A proline in a loop, next to a helix bearing two phenylalanines, marks this site on a Pseudomonas protein containing the allosteric (dimerisation) domain of 2-isopropylmalate synthase, LeuA. The binder is an antibody Fv. All structures and binding effects here come from computation, and none has been measured.

Target: MHVDGETQHWRGKGKGALEALVAGLPVAVEIMDYNEHAIGSGTTAKAAAYIELRVNGDRAVHGVGIDETITTASFRALFSALNRSLSQAQAKAA

Starting design: VH: QVQLQQPGADLVRPGVSVKLSCKASGYDFGLHFMNWVKQRPGQGLEWIGMILPLIDWKRLSQKFKDKATLTVDKSSSTAYMQLSSPTSEDSAVYYCARPAPGGPALAYWGQGTLVTVSA VL: DIVLTQSPASLTVSLGQRATISCRASKSSIGSKDNYFEWYQQKPGQPPKLLIYRVSNLASGIPARFSGSGSRTDFTLTINPVEADDVATYYCQQLDFSSFTFGGGTKLEIK

This is the structural model for those sequences.
Amino acid sequence: MHVDGETQHWRGKGKGALEALVAGLPVAVEIMDYNEHAIGSGTTAKAAAYIELRVNGDRAVHGVGIDETITTASFRALFSALNRSLSQAQAKAA
Amino acid sequence: QVQLQQPGADLVRPGVSVKLSCKASGYDFGLHFMNWVKQRPGQGLEWIGMILPLIDWKRLSQKFKDKATLTVDKSSSTAYMQLSSPTSEDSAVYYCARPAPGGPALAYWGQGTLVTVSA
Amino acid sequence: DIVLTQSPASLTVSLGQRATISCRASKSSIGSKDNYFEWYQQKPGQPPKLLIYRVSNLASGIPARFSGSGSRTDFTLTINPVEADDVATYYCQQLDFSSFTFGGGTKLEIK
Repeated sequence: MHVDGETQHWRGKGKGALEALVAGLPVAVEIMDYNEHAIGSGTTAKAAAYIELRVNGDRAVHGVGIDETITTASFRALFSALNRSLSQAQAKAA
Repeated sequence: QVQLQQPGADLVRPGVSVKLSCKASGYDFGLHFMNWVKQRPGQGLEWIGMILPLIDWKRLSQKFKDKATLTVDKSSSTAYMQLSSPTSEDSAVYYCARPAPGGPALAYWGQGTLVTVSA
Repeated sequence: DIVLTQSPASLTVSLGQRATISCRASKSSIGSKDNYFEWYQQKPGQPPKLLIYRVSNLASGIPARFSGSGSRTDFTLTINPVEADDVATYYCQQLDFSSFTFGGGTKLEIK
């Protein structure tokens, strides 16, 4: 199972694992944009990942993740955005 | 091949917390949700919650948010579910389960641990 | 929370006949995607076994005599023809990011 719509809306080393994870979520997640870069230099550099996504076609939200590995950084970015989307849905329903 | 190993039984005294284990193998433990499901004898299935081991992201059903705690030990590829303050209502089989690739449907199941809360 | 009501609770059919099991959701939810509806088979002493995912797709190794259909709030599992190995309890599940809900189960017996 794959993210609907946009096969090219994200890039990076975490792409395969992130794609598989998103496909396993029981919500429609559309990744609108994905960016990554290193923070710092040398052996202490960390990866930062930035994701813009929509959940169920709602307003797009952004997420940021930082970790020593890009896979973990991208997962943190994804769930940062998902948490924001869920908070917006709860506030809207209230 | 994906395998989820659970102990067959656990005898528990009322009020004494118990921690159930699920040892995973055959896949990258961090990258897939681990789900927990309760089934009382002769009853249906109840979803307890799920955890994504890589980032320790958790979601629990409302019914279990004050009863169950989900944790993982990534170094041993083991997921845990702790039951707080067990009562006879907690006597059940508890399954761990993992989704199929590419979807949320639970394709891989442990054999379940029968928890019996003695009086 | 979404409630799934399965009917009937118990079903007795003859070998070779068609069995039809219904599952009705209390509401449809955008958060659950209409496509994330599953069926499971469970025999005594065993964990549940995935039969159908995303409404109508057969899981690996499941014979074609099992089929699923439905949309929105009404879903059906069909077993045709019923064989002796099909004696089990069947559960529907709707997946919603806020909750994962199982139906109450339907016990299939052969007379």

H: and L: mark the antibody's heavy and light chains, each numbered sequentially, and unprefixed residues belong to the target. Initially, CDR-H1 and CDR-H2 cover the helix carrying F75 and F79, while the light chain meets the loop around P26. Each trial is compared with the baseline, the best design so far.

What happens with H:L54F, H:W57S and H:P104L together? The variant is predicted to bind far more weakly. In the baseline, H:L54 rests on T71, T72 and F75, H:W57 covers F79 and hydrogen-bonds to N83, and H:P104 meets P26. Serine is probably too short to replace tryptophan, but the variant has no reliable pose in which to check.

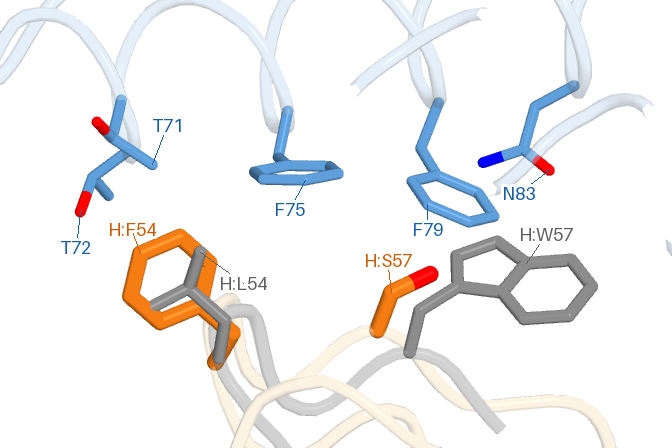
H:L54F and H:W57S near T71, T72, F75, F79 and N83, with old side chains gray, new ones orange and target residues blue. Throughout, dashed lines are the polar contacts of just the one model drawn; the description keeps to bonds found in a majority of the models.

How do H:W57R and L:F100I fare? They are computed to be strongly unfavorable, and the antibody cannot be placed with confidence. Arginine can donate hydrogen bonds, but may poorly replace a broad indole against F79. Changing L:F100, which lies against P26, could also contribute.

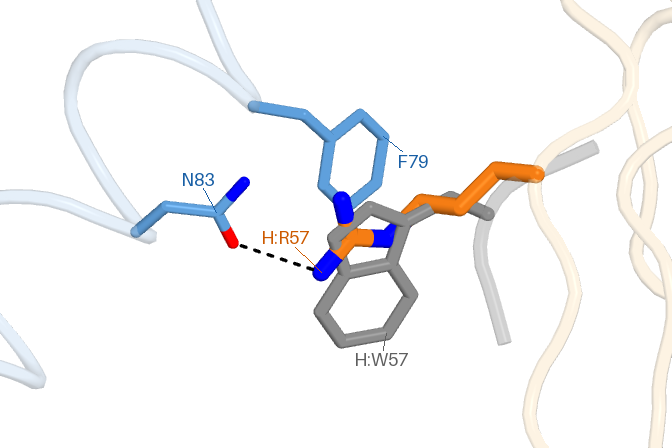
H:W57R beside F79 and N83.

What about L:G31S with L:D96I? This is a poorer predicted binder. Both original residues only graze P26. The serine just brushes N56, the isoleucine finds no lasting partner, and H:L54 loses T72, so the added side chains seem to bring little in return.

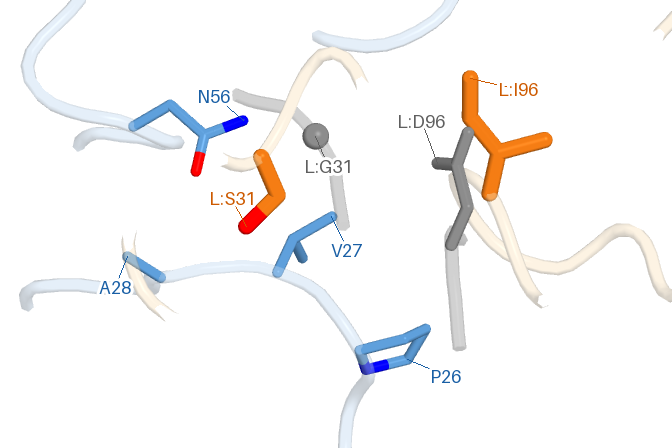
L:G31S and L:D96I near P26, V27, A28 and N56.

What do H:L52M, L:G31Y and L:S98F do? The design is predicted to bind more tightly and becomes the baseline. In CDR-L3, a serine with no stable contact gives way to a phenylalanine lying across L25, P26, V27, L82 and L86. Covering this hydrophobic patch between loop and helix is a plausible source of the gain, though the mutations are not tested separately. L:Y31 also reaches V27, while H:M52 keeps F75 and F79 but gives up L21.

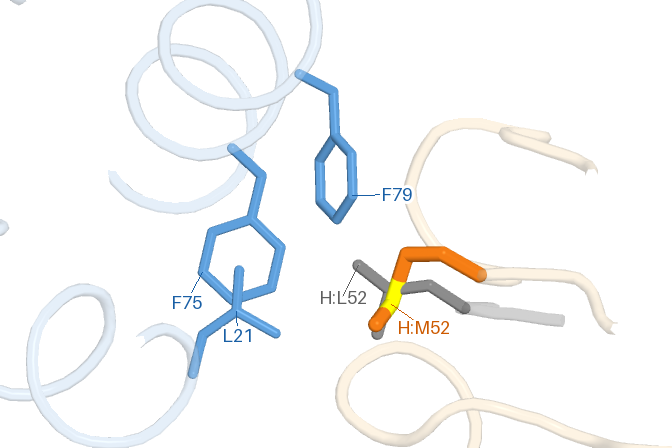
H:L52M with L21, F75 and F79.

Where do H:I55Q, H:W57V and H:R59V lead? They give a much poorer predicted binder, with no trustworthy pose. These CDR-H2 residues line the helix: H:I55 against F75, R76 and F79, H:W57 at F79 and N83, and H:R59 against L86. Polar glutamine and short valines probably cover that surface badly, and valine's side chain cannot hydrogen-bond to N83.

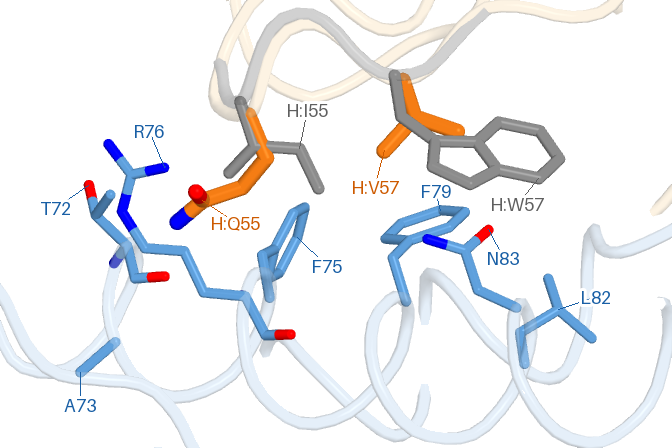
H:I55Q and H:W57V, laid onto the earlier design's pose, near F75, R76, F79 and N83.

How does the baseline respond to H:L31I, H:L54V and L:Y36N? The set is computed to be unfavorable. H:I31 still meets F75, but the shorter H:V54 holds only T72, losing T71 and F75. L:N36 trades packing on P26 for a hydrogen bond to its backbone. The light chain picks up contacts with V55, N56 and A89, apparently too little to offset the thinner packing.

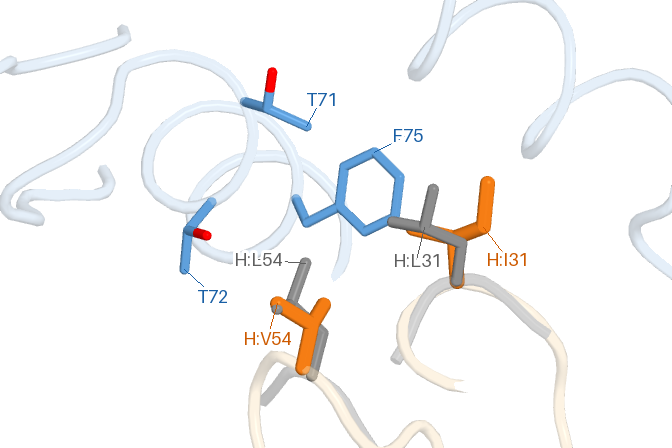
H:L54V and H:L31I beside T71, T72 and F75.

What comes of H:L31P and L:F97G? The result is a better predicted binder, and both mutations carry forward. The contacts do not readily explain it: H:P31 mostly withdraws from F75, and L:G97 gives up packing on V27. Elsewhere, H:W57 settles against N83 and L:Y31 reaches A89, although several heavy-chain contacts fade and H:K74 approaches the like-charged R76. Glycine may let CDR-L3 sit more comfortably.

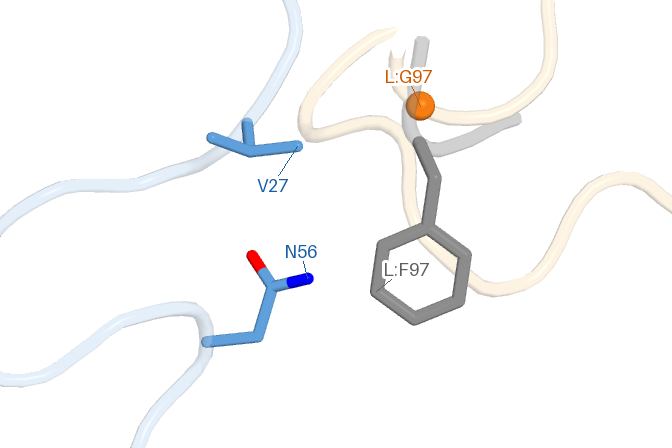
L:F97G near V27 and N56.

What is the effect of L:Y31W, L:K33L and L:F98W? This variant is predicted to bind more weakly. L:W31 spreads from V27 to A89 and hydrogen-bonds to S85, but there are losses beside it. In the baseline, L:K33 of CDR-L1 hydrogen-bonds to the backbone of V22, A23 and L25. Leucine has no amine to do this, keeping just the main-chain bond to P26 and contact with V27. L:W98 leaves P26, V27 and L86 and bonds to N83, which H:W57 releases. Extra hydrophobic contact seems not to repay these disruptions.

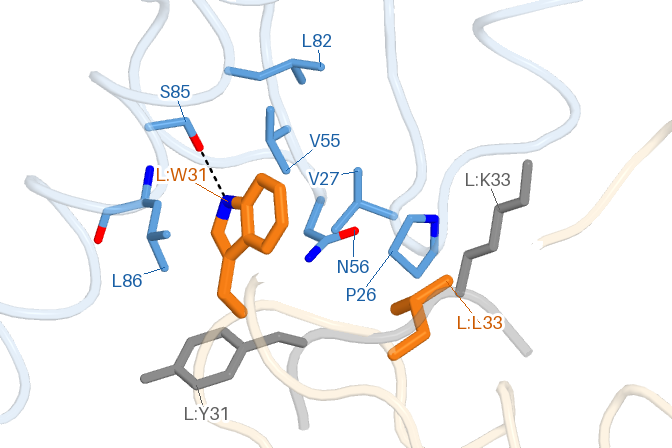
L:Y31W and L:K33L among P26, V27, N56, L82, S85 and L86.

And H:F33Q with H:G103A and L:S32N? Together they are computed to be unfavorable. H:F33, in CDR-H1, presses against F79, whereas glutamine merely skims G24. H:A103 and L:N32 stay at the fringe. The antibody shifts, restoring some contact with L21 and F75 but breaking the bonds from L:K33 to V22 and A23. Losing the ring may be what lets it slide.

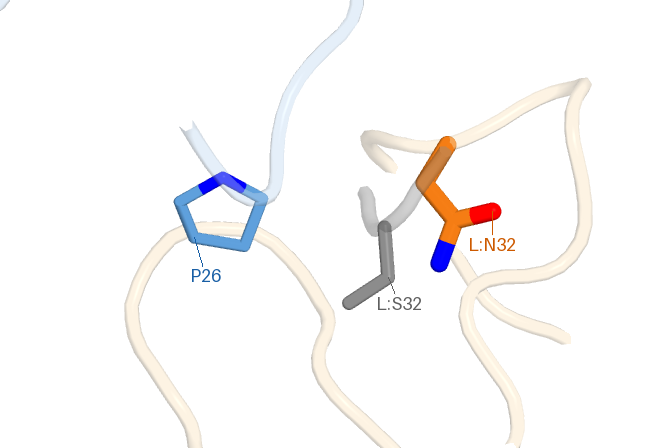
L:S32N next to P26.

How do H:F33K and H:L54Y compare with the baseline? They make a far poorer predicted binder. Lysine leaves F79 and finds no stable partner, as might be expected of a charged group facing an aromatic surface. H:Y54 keeps F75 and hydrogen-bonds to T72 instead of packing against it, while L:K33 loses its bond to V22.

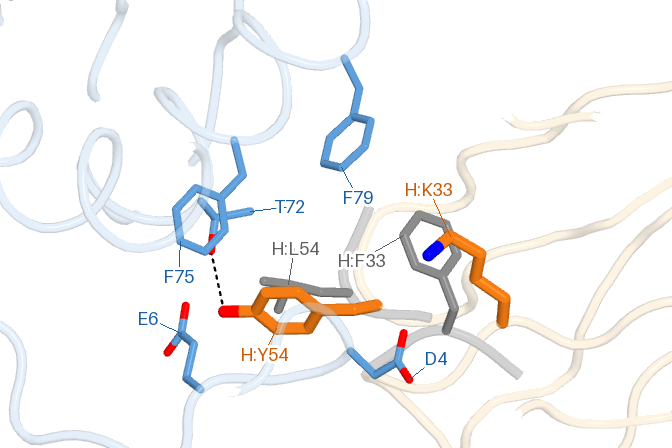
H:L54Y and H:F33K with T72, F75 and F79.

What if the same positions take H:F33Y and H:L54V? The design is predicted to bind much more weakly, even though H:Y33 contacts L21, L25 and F79. H:V54 keeps F75 but loses T72, and L:K33 lets go of V22 and A23. The size of the drop is hard to explain from contacts alone, but every replacement of H:F33 coincides with lost L:K33 bonds, suggesting that it helps position the whole antibody.

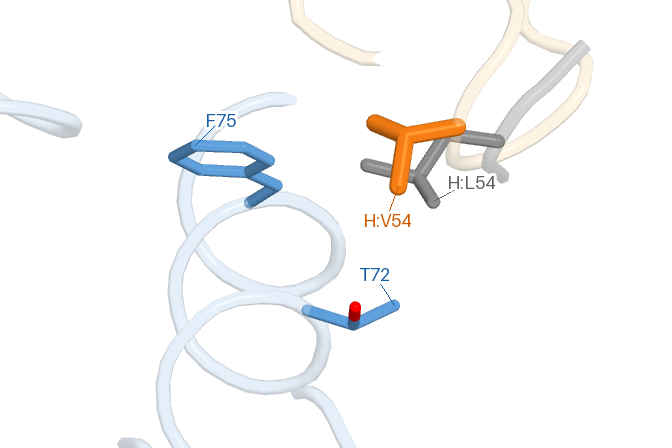
H:L54V beside T72 and F75.

What do H:G102N, L:Y31L and L:S32T bring? Predicted binding is about unchanged, so the baseline stays. H:N102, in CDR-H3, loses the glycine's faint contact with G24. L:L31 drops A89 but retains the backbone hydrogen bond to N56, and L:T32 gains packing on P26. These small exchanges may cancel out.

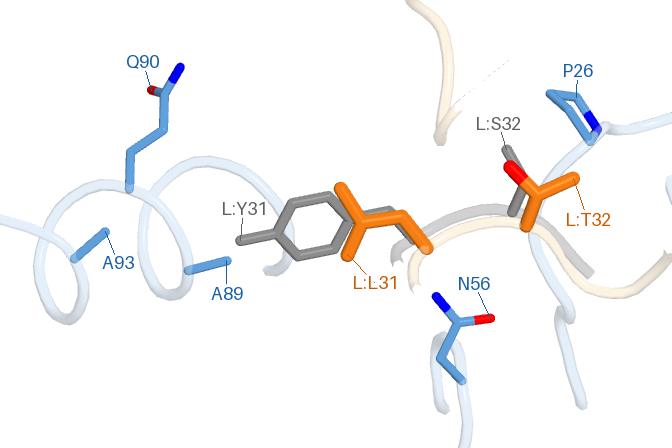
L:Y31L and L:S32T near P26, N56 and A89.

How does the combination of H:R59G, L:Y31N and L:K33E behave? It is computed to be highly unfavorable, and no dependable pose emerges. Glutamate puts a negative charge where lysine presumably donates hydrogen bonds to backbone carbonyls, making it the leading suspect. Changing L:Y31 at A89, or H:R59 with its light touch on N83 and L86, may add to the loss.

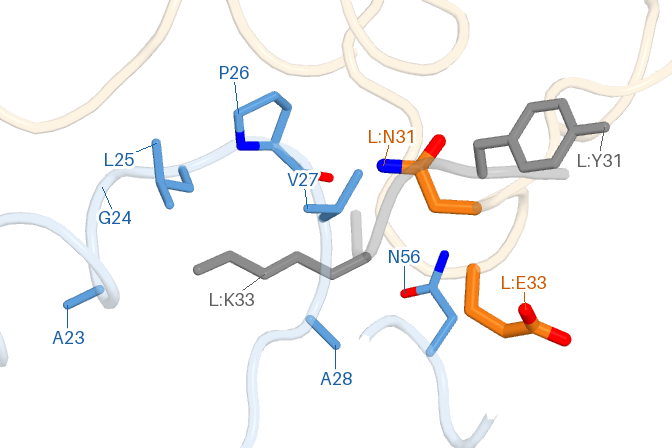
L:K33E and L:Y31N, laid onto the earlier design's pose, near A23, L25, P26 and N56.

What follows from H:G102E, L:G97Y and L:F98G? The variant is a much poorer predicted binder whose placement is uncertain. It removes the ring covering the patch from L25 to L86, and a tyrosine one position earlier may be unable to stand in. It also adds a charge where H:G102 brushes G24.

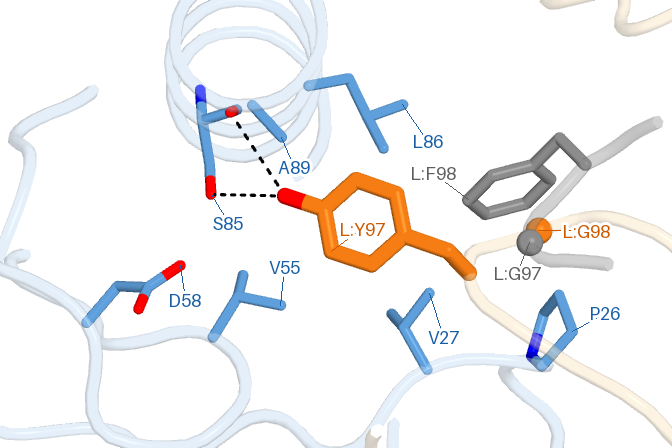
L:G97Y and L:F98G near P26, V27 and L86.

What happens with H:P31Y, H:I55V and L:Y31T? This design is predicted to bind more tightly and becomes the baseline. H:Y31 lies against T71 and F75, where proline hardly reached the helix. H:V55 keeps its packing on F75, R76 and F79, though the backbone bond to R76 goes, and L:T31 loses A89 but keeps the backbone bond to N56. H:F33 regains L25, H:W57 adds L82, and H:K74 moves away from R76. Fuller coverage of the helix and less repulsion could both help.

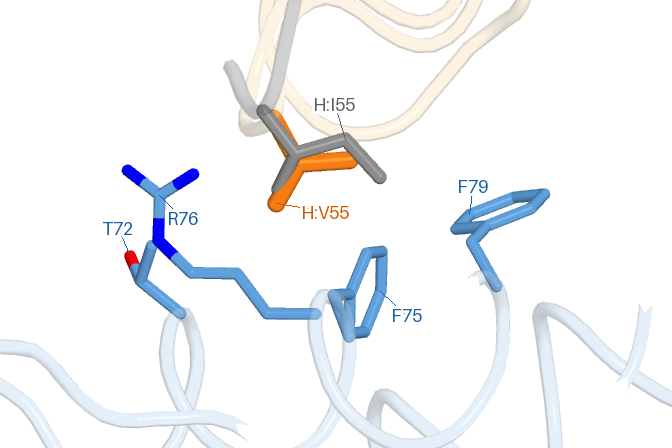
H:I55V against T72, F75, R76 and F79.

What about H:G103K and L:G97R? The pair is computed to be roughly neutral and is not kept. The lysine only skirts A23 and G24. The arginine packs against V27, but L:T31 loses its bond to N56, so one contact may simply pay for the other.

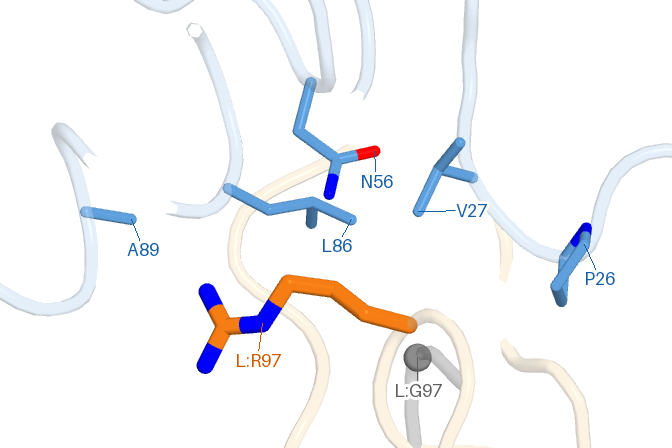
L:G97R near P26, V27, N56, L86 and A89.

The best design overall comes from the trial with H:P31Y, H:I55V and L:Y31T. It has a confidently modelled interface and is a far better predicted binder than the start, from which it differs by H:L31Y, H:L52M, H:I55V, L:G31T, L:F97G and L:S98F.

Final design: VH: QVQLQQPGADLVRPGVSVKLSCKASGYDFGYHFMNWVKQRPGQGLEWIGMIMPLVDWKRLSQKFKDKATLTVDKSSSTAYMQLSSPTSEDSAVYYCARPAPGGPALAYWGQGTLVTVSA VL: DIVLTQSPASLTVSLGQRATISCRASKSSITSKDNYFEWYQQKPGQPPKLLIYRVSNLASGIPARFSGSGSRTDFTLTINPVEADDVATYYCQQLDGFSFTFGGGTKLEIK

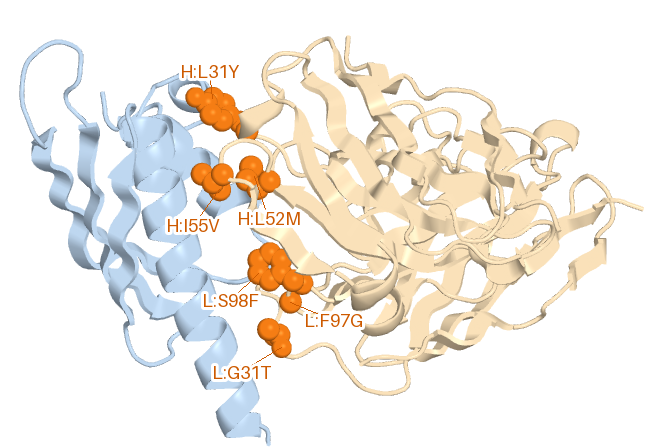
The whole final complex, with the target pale blue, the binder pale orange and the side chains that differ from the start as orange spheres.

So what does this target want? Since mutations always come in groups, each preference is an inference. Along the helix, the predictions favor aromatic and aliphatic cover: H:Y31 on T71 and F75, H:L54 on T72 and F75, a branched hydrophobic residue such as H:V55 on F75, R76 and F79, and H:F33 and H:M52 on F79. H:W57 suits its place by both covering F79 and hydrogen-bonding to N83.

At the loop, they favor L:F98 bridging L25, P26 and V27 to L82 and L86, L:Y36 against P26, and L:K33 bonding to the backbone of V22, A23 and L25. L:T31 meets N56 through its backbone, and that position accepts several side chains. Avoid polar or charged replacements facing F75 and F79, resizing H:L54 or L:F98, and replacing H:F33, H:W57 or L:K33, even when the substitute offers new contacts.